# A nanobody against a WecB/TagA/CpsF family glycosyltransferase

The surface covered by this nanobody consists of two helices and the loops that follow them, on a WecB/TagA/CpsF family glycosyltransferase from Halomonadaceae. It mixes small hydrophobic side chains with acidic residues and accessible backbone groups. All structures and effects described here come from a prediction model, and real binding may differ.

Target sequence: MNRLLFLLKEKSNKEKEISCRIVTFLNPYSYLIARKEIDMLSHLDCILYDGVLLVFLMRLAGSNVQRTSFDMTSLAPVVFREASESGNDIYFLGSEPGVADEAVARFKHAFPKLKVCGTRHGFFANVQERNDVIAELVEKNPSIVVVGMGTPAQEKFLVDLKAAGWMGKGYTCGGFLHQTARGGTQYYPEWMDRMNLRWLYRMIDEPKLIRRYFLDYPKFILVFAYDLSCYWTQMLRRR

Starting nanobody: DVQLQASGGGSVQAGGSLRLSCVASQNIVSTYVMGWYRQVPGSQRERVALIGNEYIFYAGSVEGRFTISRDNAKNSIYLQMNNLKPEDSAVYYCRAQRRDVYWGQGTQVTVSS

Modelled complex:
Amino acid sequence: MNRLLFLLKEKSNKEKEISCRIVTFLNPYSYLIARKEIDMLSHLDCILYDGVLLVFLMRLAGSNVQRTSFDMTSLAPVVFREASESGNDIYFLGSEPGVADEAVARFKHAFPKLKVCGTRHGFFANVQERNDVIAELVEKNPSIVVVGMGTPAQEKFLVDLKAAGWMGKGYTCGGFLHQTARGGTQYYPEWMDRMNLRWLYRMIDEPKLIRRYFLDYPKFILVFAYDLSCYWTQMLRRR
Amino acid sequence: DVQLQASGGGSVQAGGSLRLSCVASQNIVSTYVMGWYRQVPGSQRERVALIGNEYIFYAGSVEGRFTISRDNAKNSIYLQMNNLKPEDSAVYYCRAQRRDVYWGQGTQVTVSS
């Protein structure tokens, strides 16, 4: 029985709770991947949504959600500012070798008091290397960990890190580190956000997104309609 | 104010086994990240095994030979060390971590060839 939307509604309602420690952000593309990972989703503390289409569709399922992403247009500057003011350290994990370092240099330019306790690329040669990185992060005990390795790897990493006993707050960020290193923080004119044209700007900046918008979004709509029908059918059985 | 008491060290021939124990002064073994570390003179302490909420980690050099476990009722962790090698000779320390880090006193393990 498909209980995906029940789970997603549960996880979206916990954003402001102190127990909300490991957080991911779904868009239509990562939704298609994550829906096959129910066990992973059940271990995340909060699931937030990026993209007006997915937010609208989640509202049809009865969720009270707003568009949120871990990038400089949404949550990242809030997190970086609060960490700078409180003295909390951040560890960045993801992307190709050297990319996180380049992104951090740009973050520190915008937030000079930001404490970064480490960076690492997101590639692991084997399970032992991945486990060694998890153990190292537990020992370092950073207040915040930001992971940009794509879905589901980034979510699974945070789930495993929490399961290992790390007590900090974790965010997935997808391609944020790569995008920051290539072009600095992405800037969208306010009219472009207001008119939902961020996807066009991102397509020009990252051609890989062409597949996402032309192939994956039509698929997403069909798949979400199925998930939504399963959800409402189960709700009707409870009458 | 956590105190950790490690015991069970000793001397053994290569191929032998030992079991280390660590008893905590407070009821923390179920909630803290517990672990075993070892140190030879002149070297930094190295991580041997960690046991967290639902996750167990072993260093590659001990994988398959050592087993970490905990007993929440006895507020203790253990390290079962099988097929010991001379390279395993070190002082072994237990460690507890949440926000703060607590170390036990070491227990010497000596493996003769």

Numbering is sequential along each chain, rather than by an antibody scheme. Residues cited from Q128 upward are the target's, and lower numbers are the nanobody's.

At the start, CDR2 spanned both helices, with L50 on target A135, F57 on N131, D132 and A135, and Y55 on I134, D160, A163 and A164. V33 in CDR1 lay against V138 and G165, framework residues Y37 and R47 engaged E139, and CDR3 reached V138, N141 and M167. Each candidate was compared with the template, meaning the best design so far.

## 1. E54->G + Y55->F

This CDR2 pair underperformed the template in silico. G54 only grazed target A163, where E54 had made a backbone-to-backbone hydrogen bond. F55 still packed on I134 and A164 but, lacking a hydroxyl, lost the hydrogen bond to N131, along with contact with D160 and A163. The bond from R98's backbone to N141 also disappeared. Added flexibility and the missing hydroxyl may both have contributed.

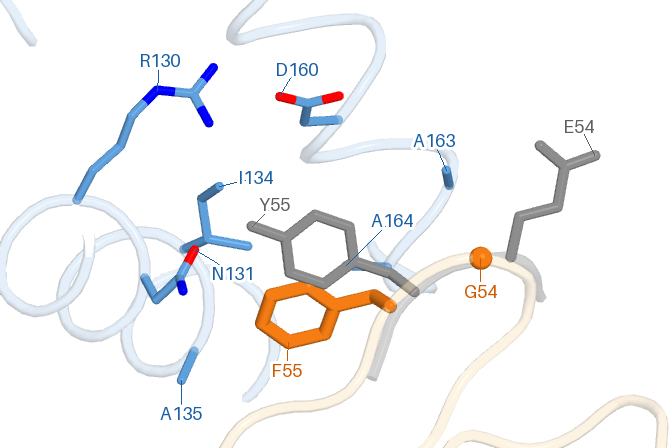
E54->G + Y55->F near target N131, I134, A163 and A164, with old side chains gray, new ones orange and target residues blue. These views use one predicted model apiece and draw its polar contacts as dashes; the text goes by what most predictions agree on, which may be fewer bonds.

## 2. G52->M

The mutation was predicted to be strongly deleterious. G52 in CDR2 had just brushed target A163 and A164, whereas methionine packed on A135, V138 and A164. Neighbors gained contacts, including a hydrogen bond from Y55 to D160, but Y37 lost its bond to E139, E54 its bond to A163, and V33 its packing on G165. The long side chain probably made room by displacing existing interactions.

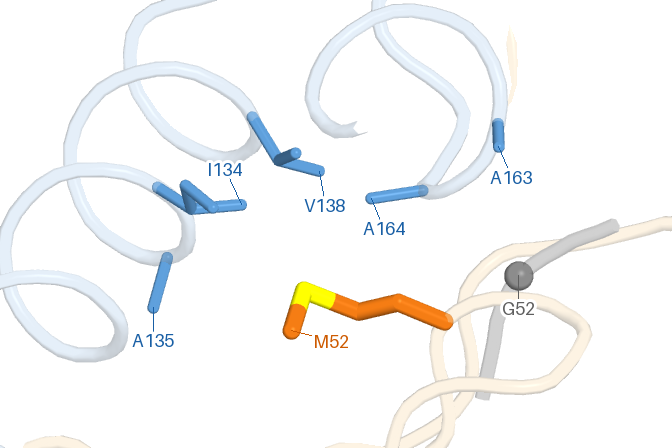
G52->M among target I134, A135, V138, A163 and A164.

## 3. L50->N

This candidate underperformed badly in silico. L50 in CDR2 had rested on target A135, and with asparagine the model could not place the nanobody reliably. A polar amide is likely a poor partner for an alanine methyl group.

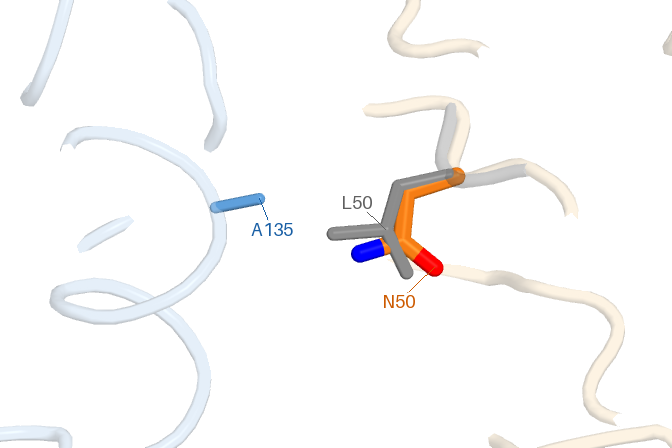
L50->N beside target A135, overlaid on the template's pose.

## 4. Q97->S

A large loss was predicted for this CDR3 mutation. Q97 had hydrogen-bonded to the backbone of target V138, while serine made no consistent contact, presumably being too short to reach. Y55 also lost its packing on D160.

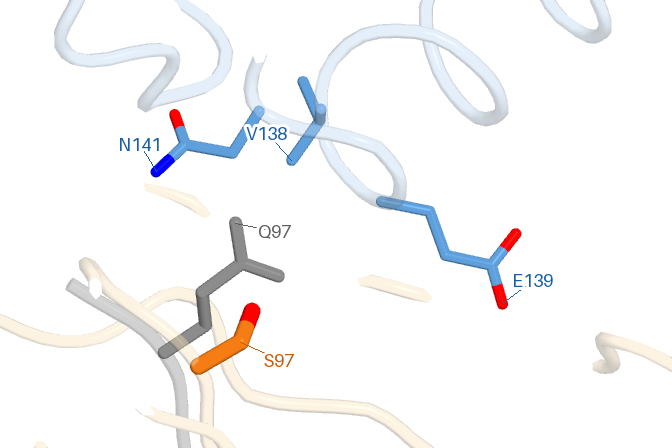
Q97->S near target V138, E139 and N141.

## 5. L50->I

The change was predicted to be neutral, and the template was retained. Isoleucine only skimmed target A135 and E139, where leucine had packed on A135. Set beside the asparagine result, this suggested that hydrophobic character mattered more here than exact fit.

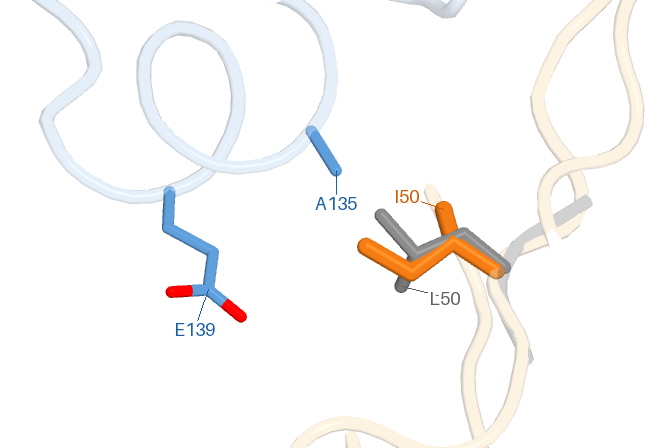
L50->I near target A135 and E139.

## 6. G52->D

Aspartate was predicted to be highly deleterious. Glycine had sat close to target A163 and A164, but the variant had no dependable pose. A carboxylate may be hard to accommodate at the end of this helix, where backbone carbonyls would repel it.

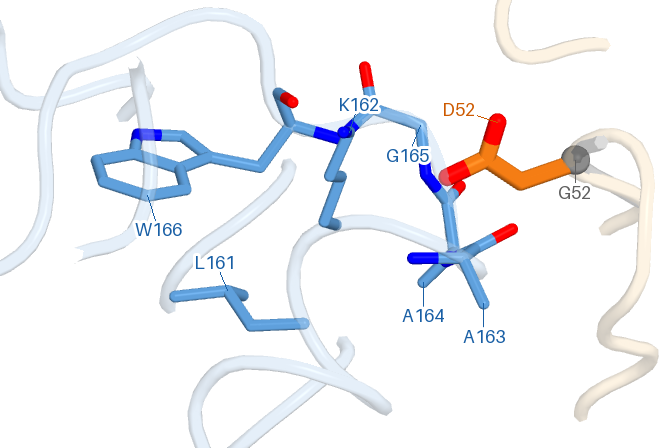
G52->D near target A163, A164 and G165, overlaid on the template's pose.

## 7. R95->Y + R98->P

Together, these CDR3 mutations underperformed by a wide margin in silico. R95 had been in marginal contact with target E139, while R98 had packed on M167 and bonded to N141 through its backbone. The new complex was too uncertain to interpret. Proline restricts the backbone and removes its NH, and the pair removed two positive charges near an acidic surface, but neither mutation was tested alone.

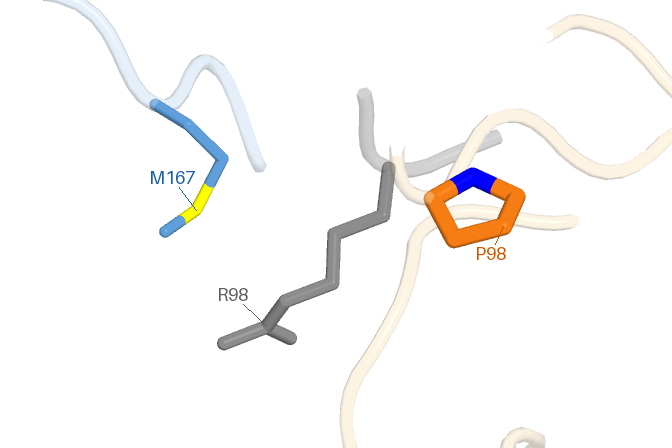
R98->P beside target M167, overlaid on the template's pose.

## 8. V33->Y + Y58->L

The pair was predicted to be severely deleterious. V33 had packed on target V138 and G165, and the backbone of Y58 in CDR2 had bonded to Q128. No reliable binding arrangement emerged. Tyrosine may have been too large for the valine's space, although an effect of L58 could not be excluded.

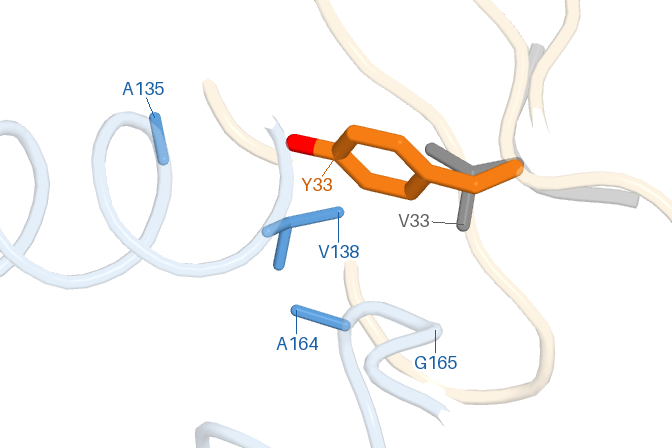
V33->Y near target A135, V138, A164 and G165.

## 9. G52->S

Serine outperformed glycine in silico, and this candidate became the template. In place of glycine's faint contacts, S52 hydrogen-bonded to the backbone of target A164, and R99 in CDR3 gained packing on M167. E54 lost its bond to A163, and Y55 lost its bond to N131 and its contact with D160. A small, uncharged hydrogen-bond donor apparently suited a space that tolerated neither methionine nor aspartate.

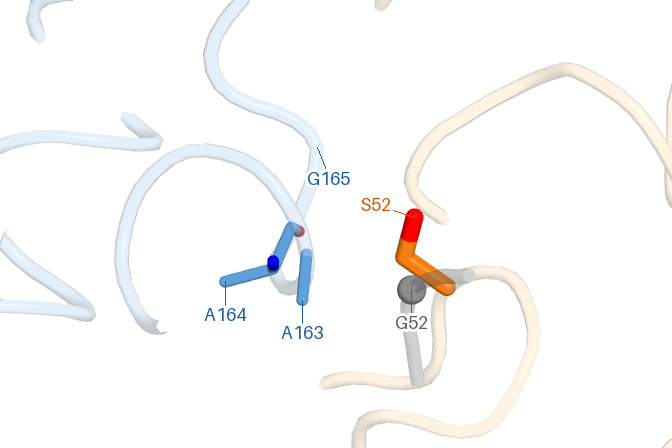
G52->S beside target A163, A164 and G165.

## 10. V33->A + N53->F

This combination fell far below the new template in silico. V33 had covered target V138 and G165, and N53 in CDR2 had by now only slight contact with A163. The model could not settle on a pose for the variant. Lost packing at 33, added bulk at 53, or both could have been responsible.

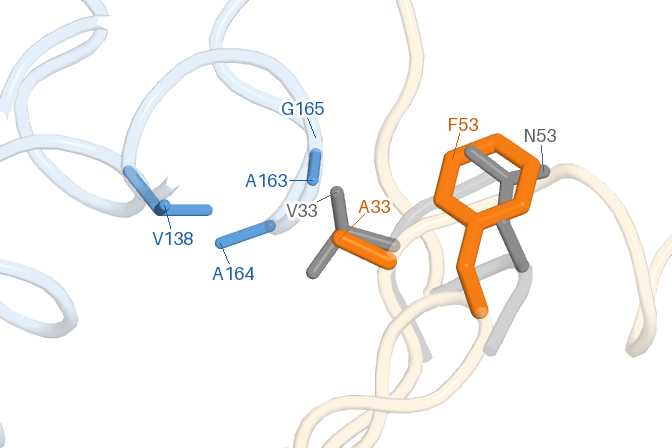
V33->A + N53->F near target V138, A163, A164 and G165.

## 11. F57->K + R99->S

The predicted effect was strongly deleterious. F57 had lain across target N131, D132 and A135, and R99 against M167, but the variant's position was uncertain. Although lysine could in principle pair with D132, losing the flat ring or the arginine's packing may have mattered more.

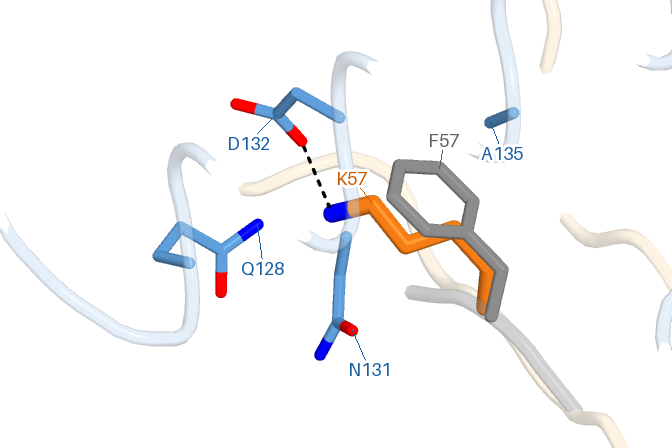
F57->K near target Q128, N131, D132 and A135.

## 12. N53->F

On its own, this mutation also underperformed heavily in silico. Phenylalanine packed on target G165, where asparagine had merely grazed A163, so the contacts did not explain the loss. It was enough to account for a large drop like that of candidate 10, leaving the effect of V33->A unknown.

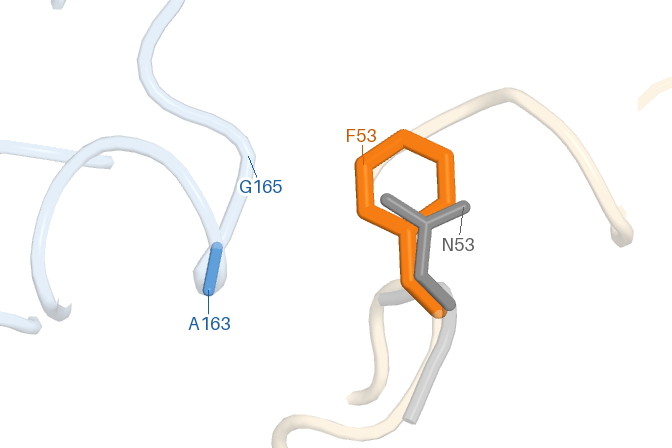
N53->F near target A163 and G165.

## 13. Y55->R

Arginine was predicted to be neutral and was not carried forward. Y55 had packed on target I134 and A164, while R55 packed on A163 and A164 and formed a salt bridge with D160. S52 gained packing on A164, F57 shifted from D132 toward I134 and A164, and R99 left M167. The gains and losses appeared to cancel.

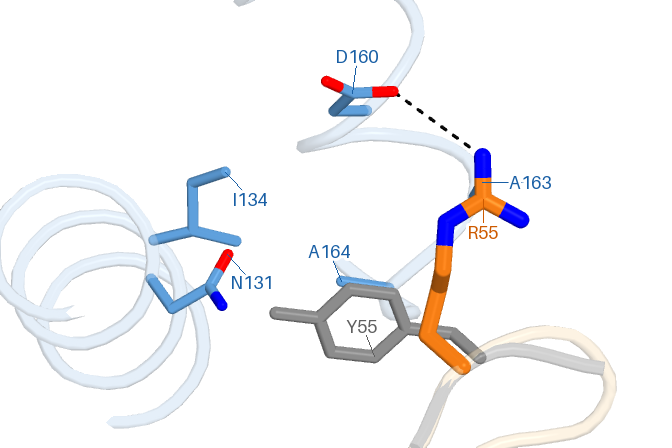
Y55->R among target I134, D160, A163 and A164.

## 14. Y55->M

Methionine underperformed tyrosine in silico. It gave up target I134 and packed on D160, A163 and A164. S52 and F57 shifted as they had with arginine, but no salt bridge compensated. Together with the earlier phenylalanine pair, this hinted that position 55 favored a long side chain with a polar tip.

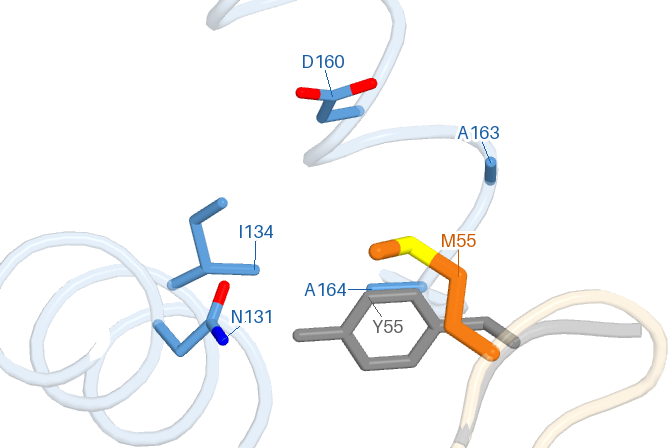
Y55->M among target I134, D160, A163 and A164.

## 15. N53->D + F57->Y

This pair was predicted to be beneficial and became the template. Y57 kept the ring's packing on target N131, D132 and A135 and added a hydrogen bond to D132. D53 made no lasting contact, where asparagine had brushed A163. The new hydroxyl was the more visible explanation, but neither mutation was isolated.

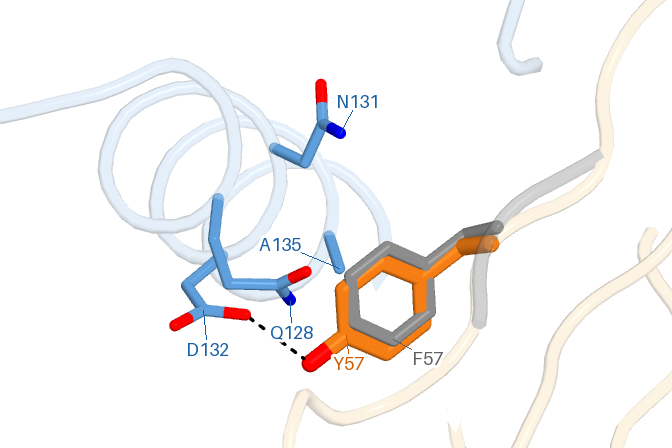
F57->Y near target Q128, N131, D132 and A135.

## The best design

Candidate 15, carrying G52->S + N53->D + F57->Y, was the best overall. It far outperformed the starting nanobody in silico, and its interface was predicted with confidence.

Final nanobody: DVQLQASGGGSVQAGGSLRLSCVASQNIVSTYVMGWYRQVPGSQRERVALISDEYIYYAGSVEGRFTISRDNAKNSIYLQMNNLKPEDSAVYYCRAQRRDVYWGQGTQVTVSS

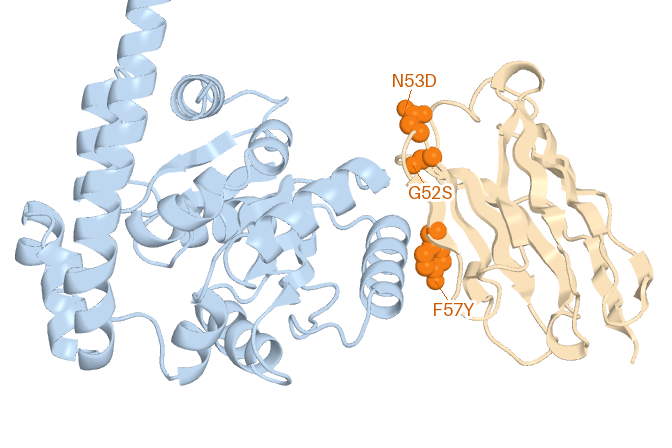
The final complex, with the target pale blue, the nanobody pale orange and side chains that differ from the start as orange spheres.

## What the predictions favor

The predictions favored hydrophobic contact with the target's small nonpolar residues, supported by hydrogen bonds to its backbone. The clearest preferences were leucine or isoleucine at nanobody position 50 over A135, serine at 52 against the A164 backbone, and glutamine at 97 reaching the V138 backbone. Position 55 accepted tyrosine on I134 and A164, or arginine paired with D160. Tyrosine at 57, bonded to D132, was favored in combination with D53.

The best design also kept V33 on V138 and G165, Y37 and R47 on E139, the Y58 backbone on Q128, and R98 and R99 on M167. None of these was mutated alone, so their individual importance remained uncertain.

The predictions argued against asparagine at 50, bulk or negative charge at 52, phenylalanine at 53, methionine at 55 and a shortened side chain at 97. Extra hydrophobic packing at 52 or 53 did not translate into better predicted binding.